The binder covered a surface of alpha-hemoglobin-stabilizing protein made up of two helices, the loop between them and a stretch near the C-terminus, where aromatic and aliphatic side chains lay among charged ones. All structures and binding outcomes described here came from computational prediction, and none was measured.

Target sequence: MALLQANKDLIALGMKEFSVLLNQQVFNYPLITEEDMVVVVDDWVNIYINYYRKRLTGEKQDQDRALQELRQELKTLASPFLAKYRACLESHEDLSNAVPSS

Starting minibinder, 89 residues: MLFLLKKSPGFQKLPEEIQKDLLKFMKKRGLISSSGRTATELFNEFKKAYEEYKNNPSKREEAKKLYDELARDNPKIGARLRNAGFNFQ

Folding the sequences together gives this model.
């Protein structure tokens, strides 16, 4: 419990920086579907969950609760990223516009 | 990998285990090519090579190599490129 609280700011920083880097790679070149991006975000969430699962101590019920709370917080942090990505897909014909003139 | 380190001091502040796992999953999901180039860099090179192929059919293999790298392990990317008009005879 305290470990997750003590690290919330670092996790938020990592999410912000990851979102910036991913936006540069994916939004400028949106070859990845929205469904695939949800899986990518889930994989990102699980990286943190697995990191903290190895480091948590105490009773199993307390560990499971802390990890569920962390999972929900990470999903909340990722929601604006997914919404922005979805909007990018809906507003763009980027790949079609990138084809050289025939 | 190299692109991420050059662009983000915040990424470098993450625990090293998390950094490694993030880079691994980015490669697994096709966000970074096996050559280490970003998707944007690789696509820009492909566009240039494809334009040369359109003007010179003997350049087909150079453009096809980059197409294959873009579409490697993800047929959805290949289909999106074909739908956008990047086709080979």
């Amino acid at each position: 419990m305290a470990l997750l609280q003590a690290n919330k700011d670092l996790i938020a920083l990592g999410m912000k920086e990851f979102s910036v880097l991913l936006n540069q790679q994916v939004f400028n070149y949106p070859l990845i579907t929205e469904e695939d991006m949800v899986v990518v975000v889930d994989d990102w969430v699980n990286i943190y969950i697995n990191y903290y699962r190895k480091r948590l101590t105490g009773e199993k019920q307390d560990q499971d609760r802390a990890l569920q709370e962390l999972r929900q917080e990470l999903k909340t942090l990722a929601s604006p990223f997914l919404a922005k990505y979805r909007a990018c897909l809906e507003s763009h014909e980027d790949l079609s516009n990138a084809v050289p003139s025939s | 990998m190299l692109f991420l380190l050059k662009k983000s001091p915040g990424f470098q502040k993450l625990p090293e285990e998390i950094q490694k796992d993030l880079l691994k999953f980015m490669k697994k999901r096709g966000l970074i090519s096996s050559s280490g180039r970003t998707a944007t860099e690789l696509f820009n090179e492909f566009k240039k090579a494809y334009e040369e192929y359109k003007n010179n059919p003997s350049k087909r293999e150079e453009a096809k190599k980059l197409y294959d790298e873009l579409a490697r392990d993800n047929p959805k990317i290949g289909a999106r490129l074909r739908n956008a008009g990047f086709n080979f005879q």

Each mutant was made from, and compared with, the best design so far, called the baseline. Target residues are marked as such, and all others belong to the binder.

Following Phe3Leu and Thr38Ser, the target was predicted to be bound about as well as by the baseline. Both positions lay in loops, where Phe3 had no consistent partner and Thr38 rested against target Gln25. The mutant could not be placed reliably, so its contacts were unknown, and neither change was kept.

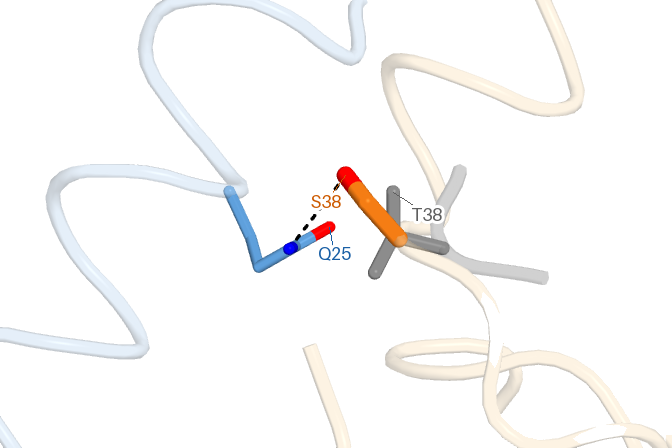
Thr38Ser beside target Gln25, with the old side chain in gray, the new one in orange and the target in blue. Each close-up shows one of several predicted models, with close polar atoms joined by dashes; a bond that most other predictions lack is treated as absent in the text.

Modelling placed Lys54Gln about level with the baseline, which was retained. Lys54, in helix 3, had hydrogen-bonded to the backbone of target Pro100 and Ser101. Glutamine can also donate hydrogen bonds, but the mutant's uncertain placement left open whether these were replaced or simply dispensable.

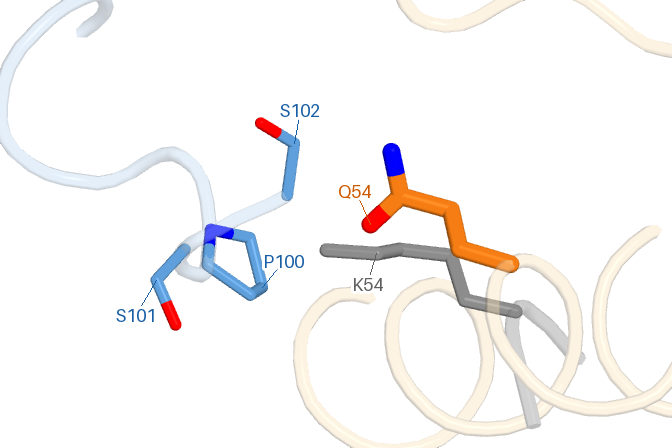
Lys54Gln, laid onto the earlier design's pose, with target Pro100, Ser101 and Ser102.

The mutant combining Thr40Trp and Leu81Ile outperformed the baseline in the prediction. Thr40, in helix 3, had only grazed target Gln24, Gln25, Asn28 and Tyr29, whereas tryptophan packed against the last three. In helix 5, Leu81 had lacked a regular contact, and isoleucine just reached target Leu95. The large indole plausibly filled space that threonine could not, although this comparison did not separate the two changes. Both were carried forward.

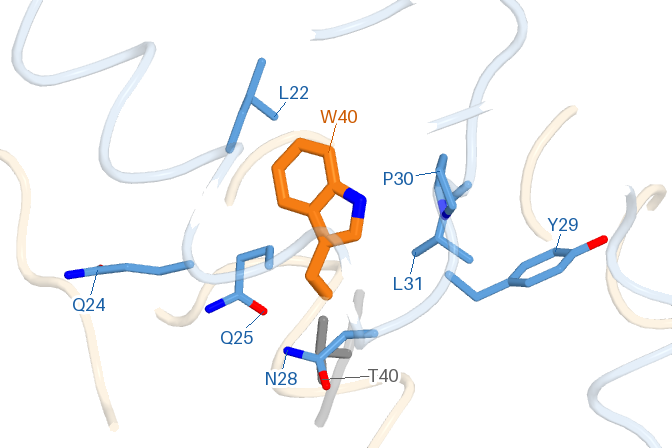
Thr40Trp among target residues including Gln24, Gln25, Asn28 and Tyr29.

Carrying Ile18Lys and Gly85Pro, the design was expected to bind more weakly than the baseline. Ile18, in helix 2, had nestled against target Ile47, Tyr48 and Tyr51, while loop residue Gly85 brushed target Val99. No dependable arrangement emerged for the mutant. A charge in a hydrophobic patch or a stiffened loop could each have been responsible, and both changes were dropped.

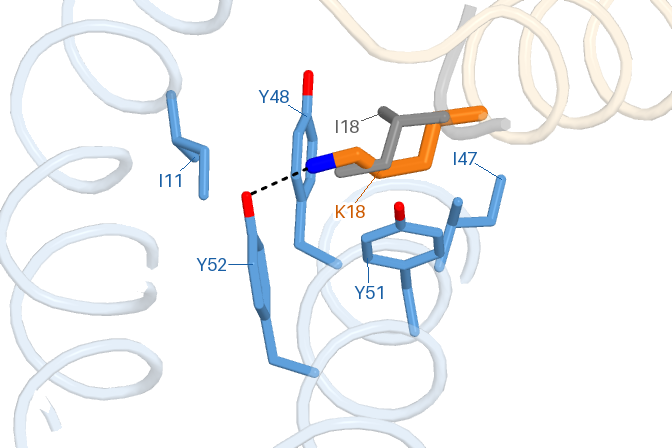
Ile18Lys with target Ile11, Ile47, Tyr48, Tyr51 and Tyr52.

After Arg80Ile, predicted binding was worse than that of the baseline, which stayed in place. From helix 5, Arg80 had hydrogen-bonded to the backbone of target Leu31 and lain against target Leu31 and Leu95. The new geometry was uncertain, but a short, branched hydrocarbon side chain could not have supplied that hydrogen bond.

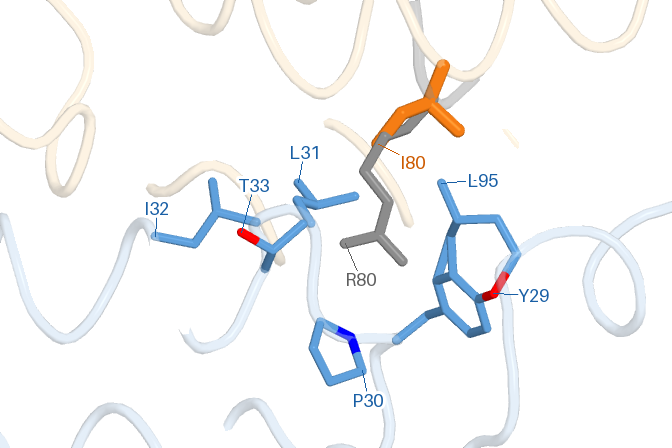
Arg80Ile, superimposed on the earlier pose, near target Pro30, Leu31, Ile32 and Leu95.

The calculation put Glu51Lys above the baseline, and the change was kept. Glu51, in helix 3, had scarcely reached target Pro100, whereas lysine packed against it. The binder also shifted, bringing Tyr50 onto the same proline while separating Phe25 from target Val40 and Trp40 from target Asn28. Lysine's longer hydrocarbon stem may have suited the proline ring better than a carboxylate did.

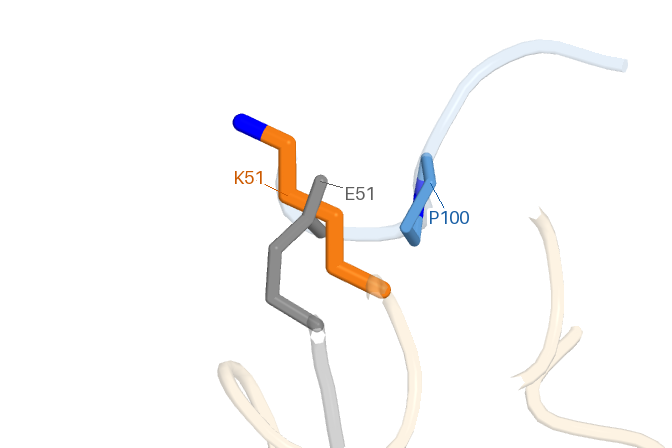
Glu51Lys next to target Pro100.

Together, Met26Glu and Trp40Ala underperformed the baseline in the model and were discarded. Met26, in helix 2, had lightly touched target Trp44, and Trp40 had leaned on target Val26 and Tyr29. The mutant had no well-defined position on the target. Removing the indole probably cost packing, but a new charge near an aromatic surface may also have contributed.

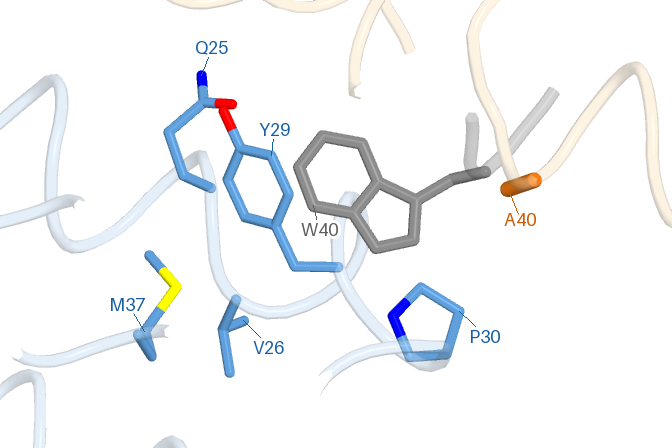
Trp40Ala with target Gln25, Val26, Tyr29, Pro30 and Met37.

With Arg80Tyr, the design was predicted to be a far weaker binder than the baseline and was set aside. Arg80 had hydrogen-bonded to the backbone of target Pro30 and Leu31 while packing against the leucine. The mutant's contacts could not be established, but a rigid ring with one hydroxyl was presumably a poor substitute for a flexible side chain with several donors.

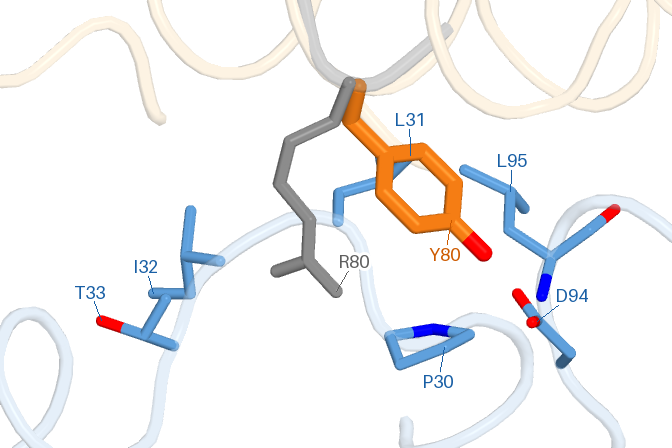
Arg80Tyr, overlaid on the earlier pose, near target Pro30, Leu31, Ile32 and Leu95.

Following Lys76Tyr and Ala84Trp, computed binding fell far below the baseline, and neither helix 5 change was retained. Lys76 had formed a salt bridge with target Asp36, and Ala84 had sat against target Leu95. No reliable complex was obtained. Loss of the charge pair, crowding where a methyl group had fitted, or both could have explained the result.

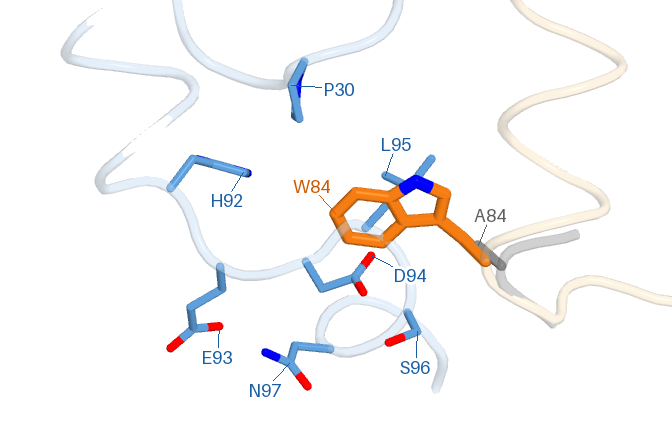
Ala84Trp, laid onto the earlier pose, with target Pro30 and the target stretch from His92 to Asn97.

Modelling ranked Phe86Ile below the baseline, so phenylalanine stayed. In the C-terminal loop, Phe86 had spanned target Ala98 and Val99, while isoleucine met only the valine. Phe43 lost target Leu95, and Tyr50 moved from target Pro100 to Val99. The smaller side chain seemed to hold the target's tail less well, and new packing of Phe25 against target Val40 and Trp44 did not compensate.

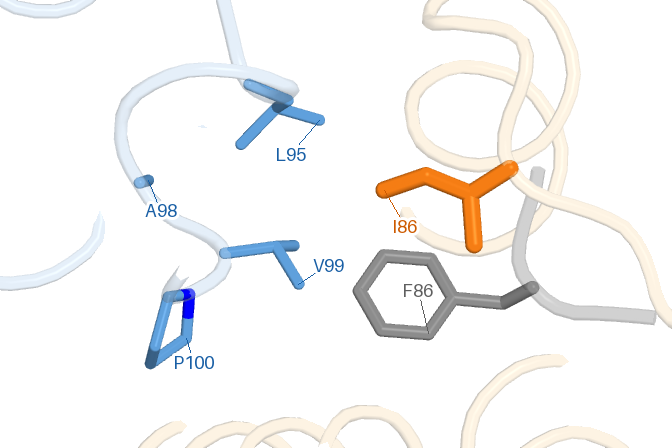
Phe86Ile with target Leu95, Ala98, Val99 and Pro100.

The pair Leu42Met and Lys51Leu outperformed the baseline in the prediction, and both helix 3 changes were carried forward. Position 42 had no persistent target contact before or after, and Leu51, like lysine, lay against target Pro100. Elsewhere, Phe86 reached that proline, and Trp40 gained a hydrogen bond to the backbone of target Tyr29 and packing against target Leu31. The binder's own Leu31 lost target Val40. A fully nonpolar neighbour may have suited the proline, but neither change was tested alone.

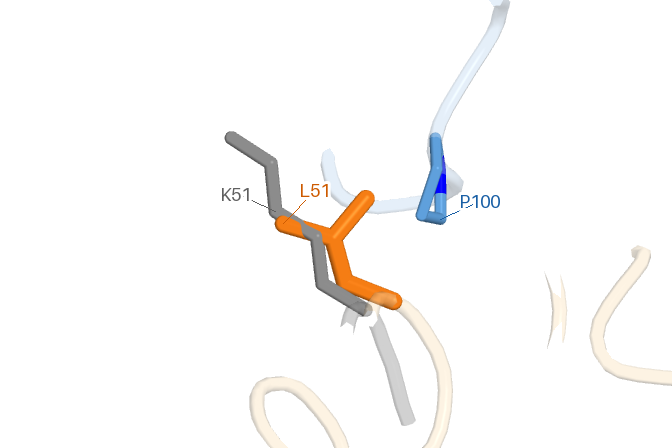
Lys51Leu beside target Pro100.

Carrying Trp40Leu, the binder was expected to be far weaker than the baseline, which was kept. Trp40 had hydrogen-bonded to the backbone of target Tyr29 and packed against target Leu31. Leucine merely skimmed target Gln24 and Asn28, and Lys47 lost its hydrogen bond to target Tyr29. This single change suggested that hydrophobicity was insufficient here without the indole's size or its NH donor.

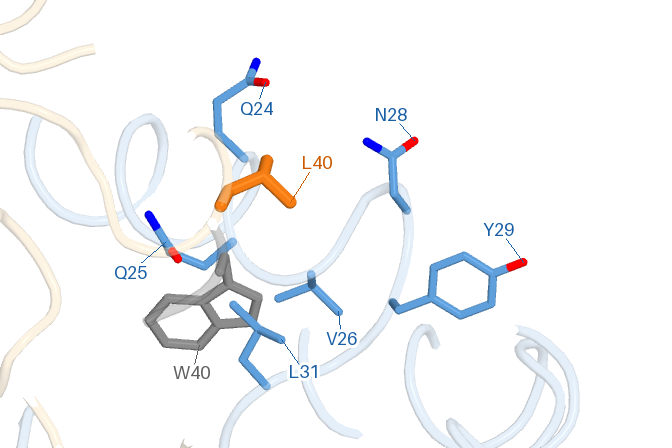
Trp40Leu among target residues including Gln24, Asn28, Tyr29 and Leu31.

After Phe25Ser, the target was predicted to be bound better than by the baseline, and the change was adopted. Phe25, in helix 2, had pressed against target Asp43 and Ile47. Serine instead hydrogen-bonded to the aspartate, and Arg80 gained a hydrogen bond to the backbone of target Leu31. A small hydroxyl probably suited the carboxylate better than a bulky ring, even at the cost of some packing.

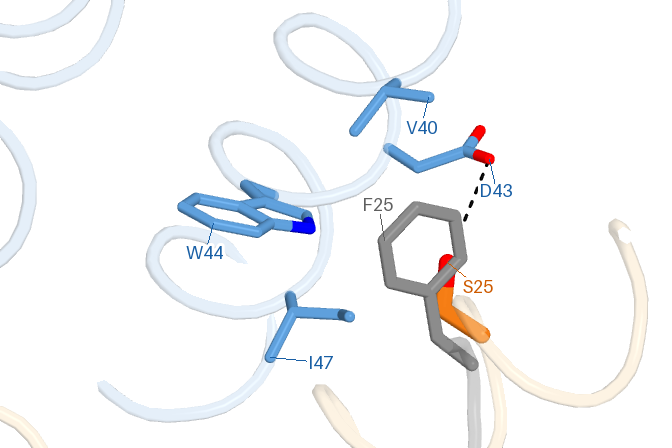
Phe25Ser with target Val40, Asp43, Trp44 and Ile47.

The calculation placed Met1Leu with Arg80Lys far below the baseline, and both were rejected. Met1 had touched target Val26, whereas leucine found no stable partner. Arg80 had bonded to the backbone of target Pro30 and Leu31 and packed against target Leu31 and Ile32, but lysine made only glancing contacts. Phe3 also lost target Gln25, Phe27 and Trp44, although other contacts appeared, including a hydrogen bond from Ser25 to target Trp44. Positive charge alone seemed not to replace arginine, though the N-terminal change may have shared responsibility.

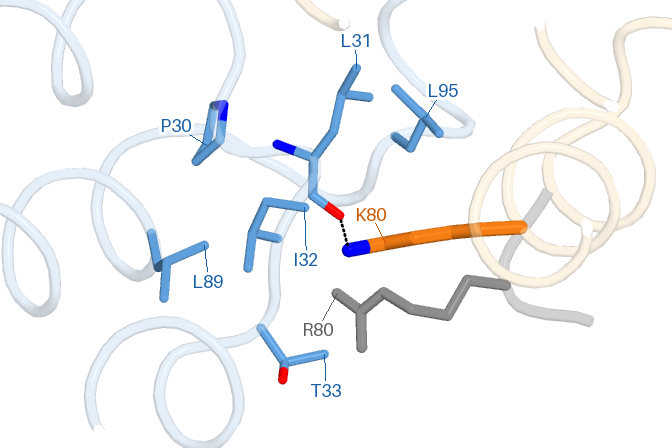
Arg80Lys near target Pro30, Leu31, Ile32 and Leu95.

Ile77Trp underperformed the baseline by a wide predicted margin and was not kept. Both side chains packed from helix 5 against target Leu31 and Ile32, so the local contacts did not explain the difference. Farther away, Phe3 lost target Gln25 and Trp44 and the Gly10 backbone lost its hydrogen bond to target Gln24, while binder Arg29 and Leu31 gained target Val40. The added bulk may have altered how the whole binder sat.

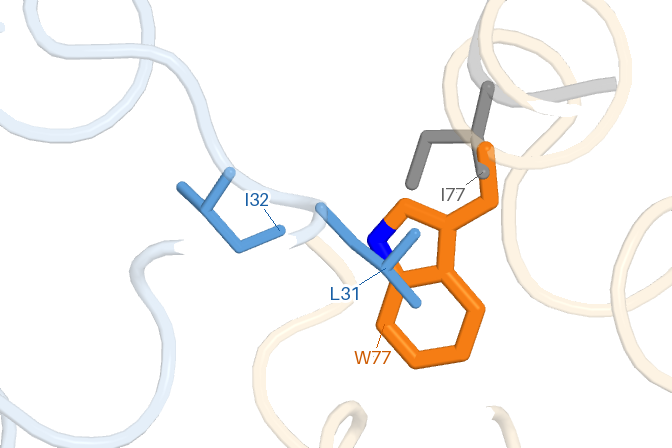
Ile77Trp with target Leu31 and Ile32.

With Arg80Glu, the design was modelled as a far weaker binder than the baseline, and arginine was retained. The backbone hydrogen bonds to target Pro30 and Leu31 disappeared, as did packing against target Leu31 and Ile32, leaving only a faint contact with target Leu95. Phe3 again lost its packing, despite gains around target Val40 and Trp44. A carboxylate cannot donate hydrogen bonds to backbone carbonyls, which probably contributed to the decline.

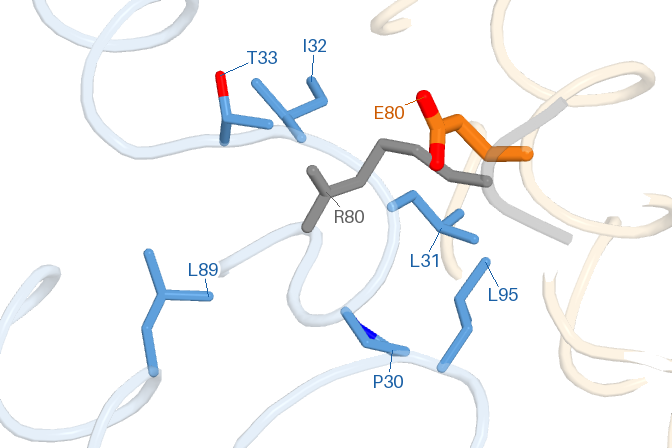
Arg80Glu near target Pro30, Leu31, Ile32 and Leu95.

The highest-ranked design of the series was the Phe25Ser mutant, which also differed from the start by Thr40Trp, Leu42Met, Glu51Leu and Leu81Ile. It was predicted to bind far better than the starting design, with a confidently modelled interface.

Final sequence: MLFLLKKSPGFQKLPEEIQKDLLKSMKKRGLISSSGRTAWEMFNEFKKAYLEYKNNPSKREEAKKLYDELARDNPKIGARIRNAGFNFQ

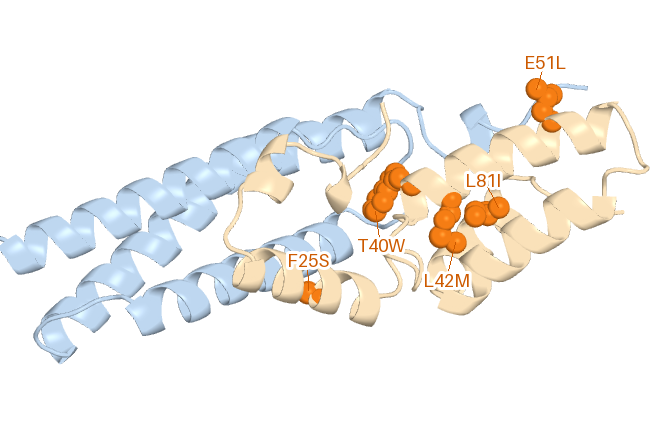
The whole final complex, with the target in pale blue, the binder in pale orange and the side chains that differ from the start as orange spheres.

Overall, the predictions favored a binder that engaged both the backbone and the side chains of the target loop from Phe27 to Ile32. They preferred tryptophan at position 40 and arginine at 80, each combining packing with hydrogen bonds to that backbone, and isoleucine over tryptophan at 77. Against the target helix they favored a small polar residue at 25, facing target Asp43. At the target's tail they favored an aromatic ring at 86 and a side chain offering aliphatic surface at 51, beside target Pro100. Hydrophobic Ile18 against target Tyr48 and Tyr51, cationic Lys76 opposite target Asp36 and small Ala84 against target Leu95 also appeared worth preserving, although each was varied only alongside another change. The choices most clearly disfavored were replacing Arg80, shrinking Trp40 or Phe86, and adding bulk at Ile77.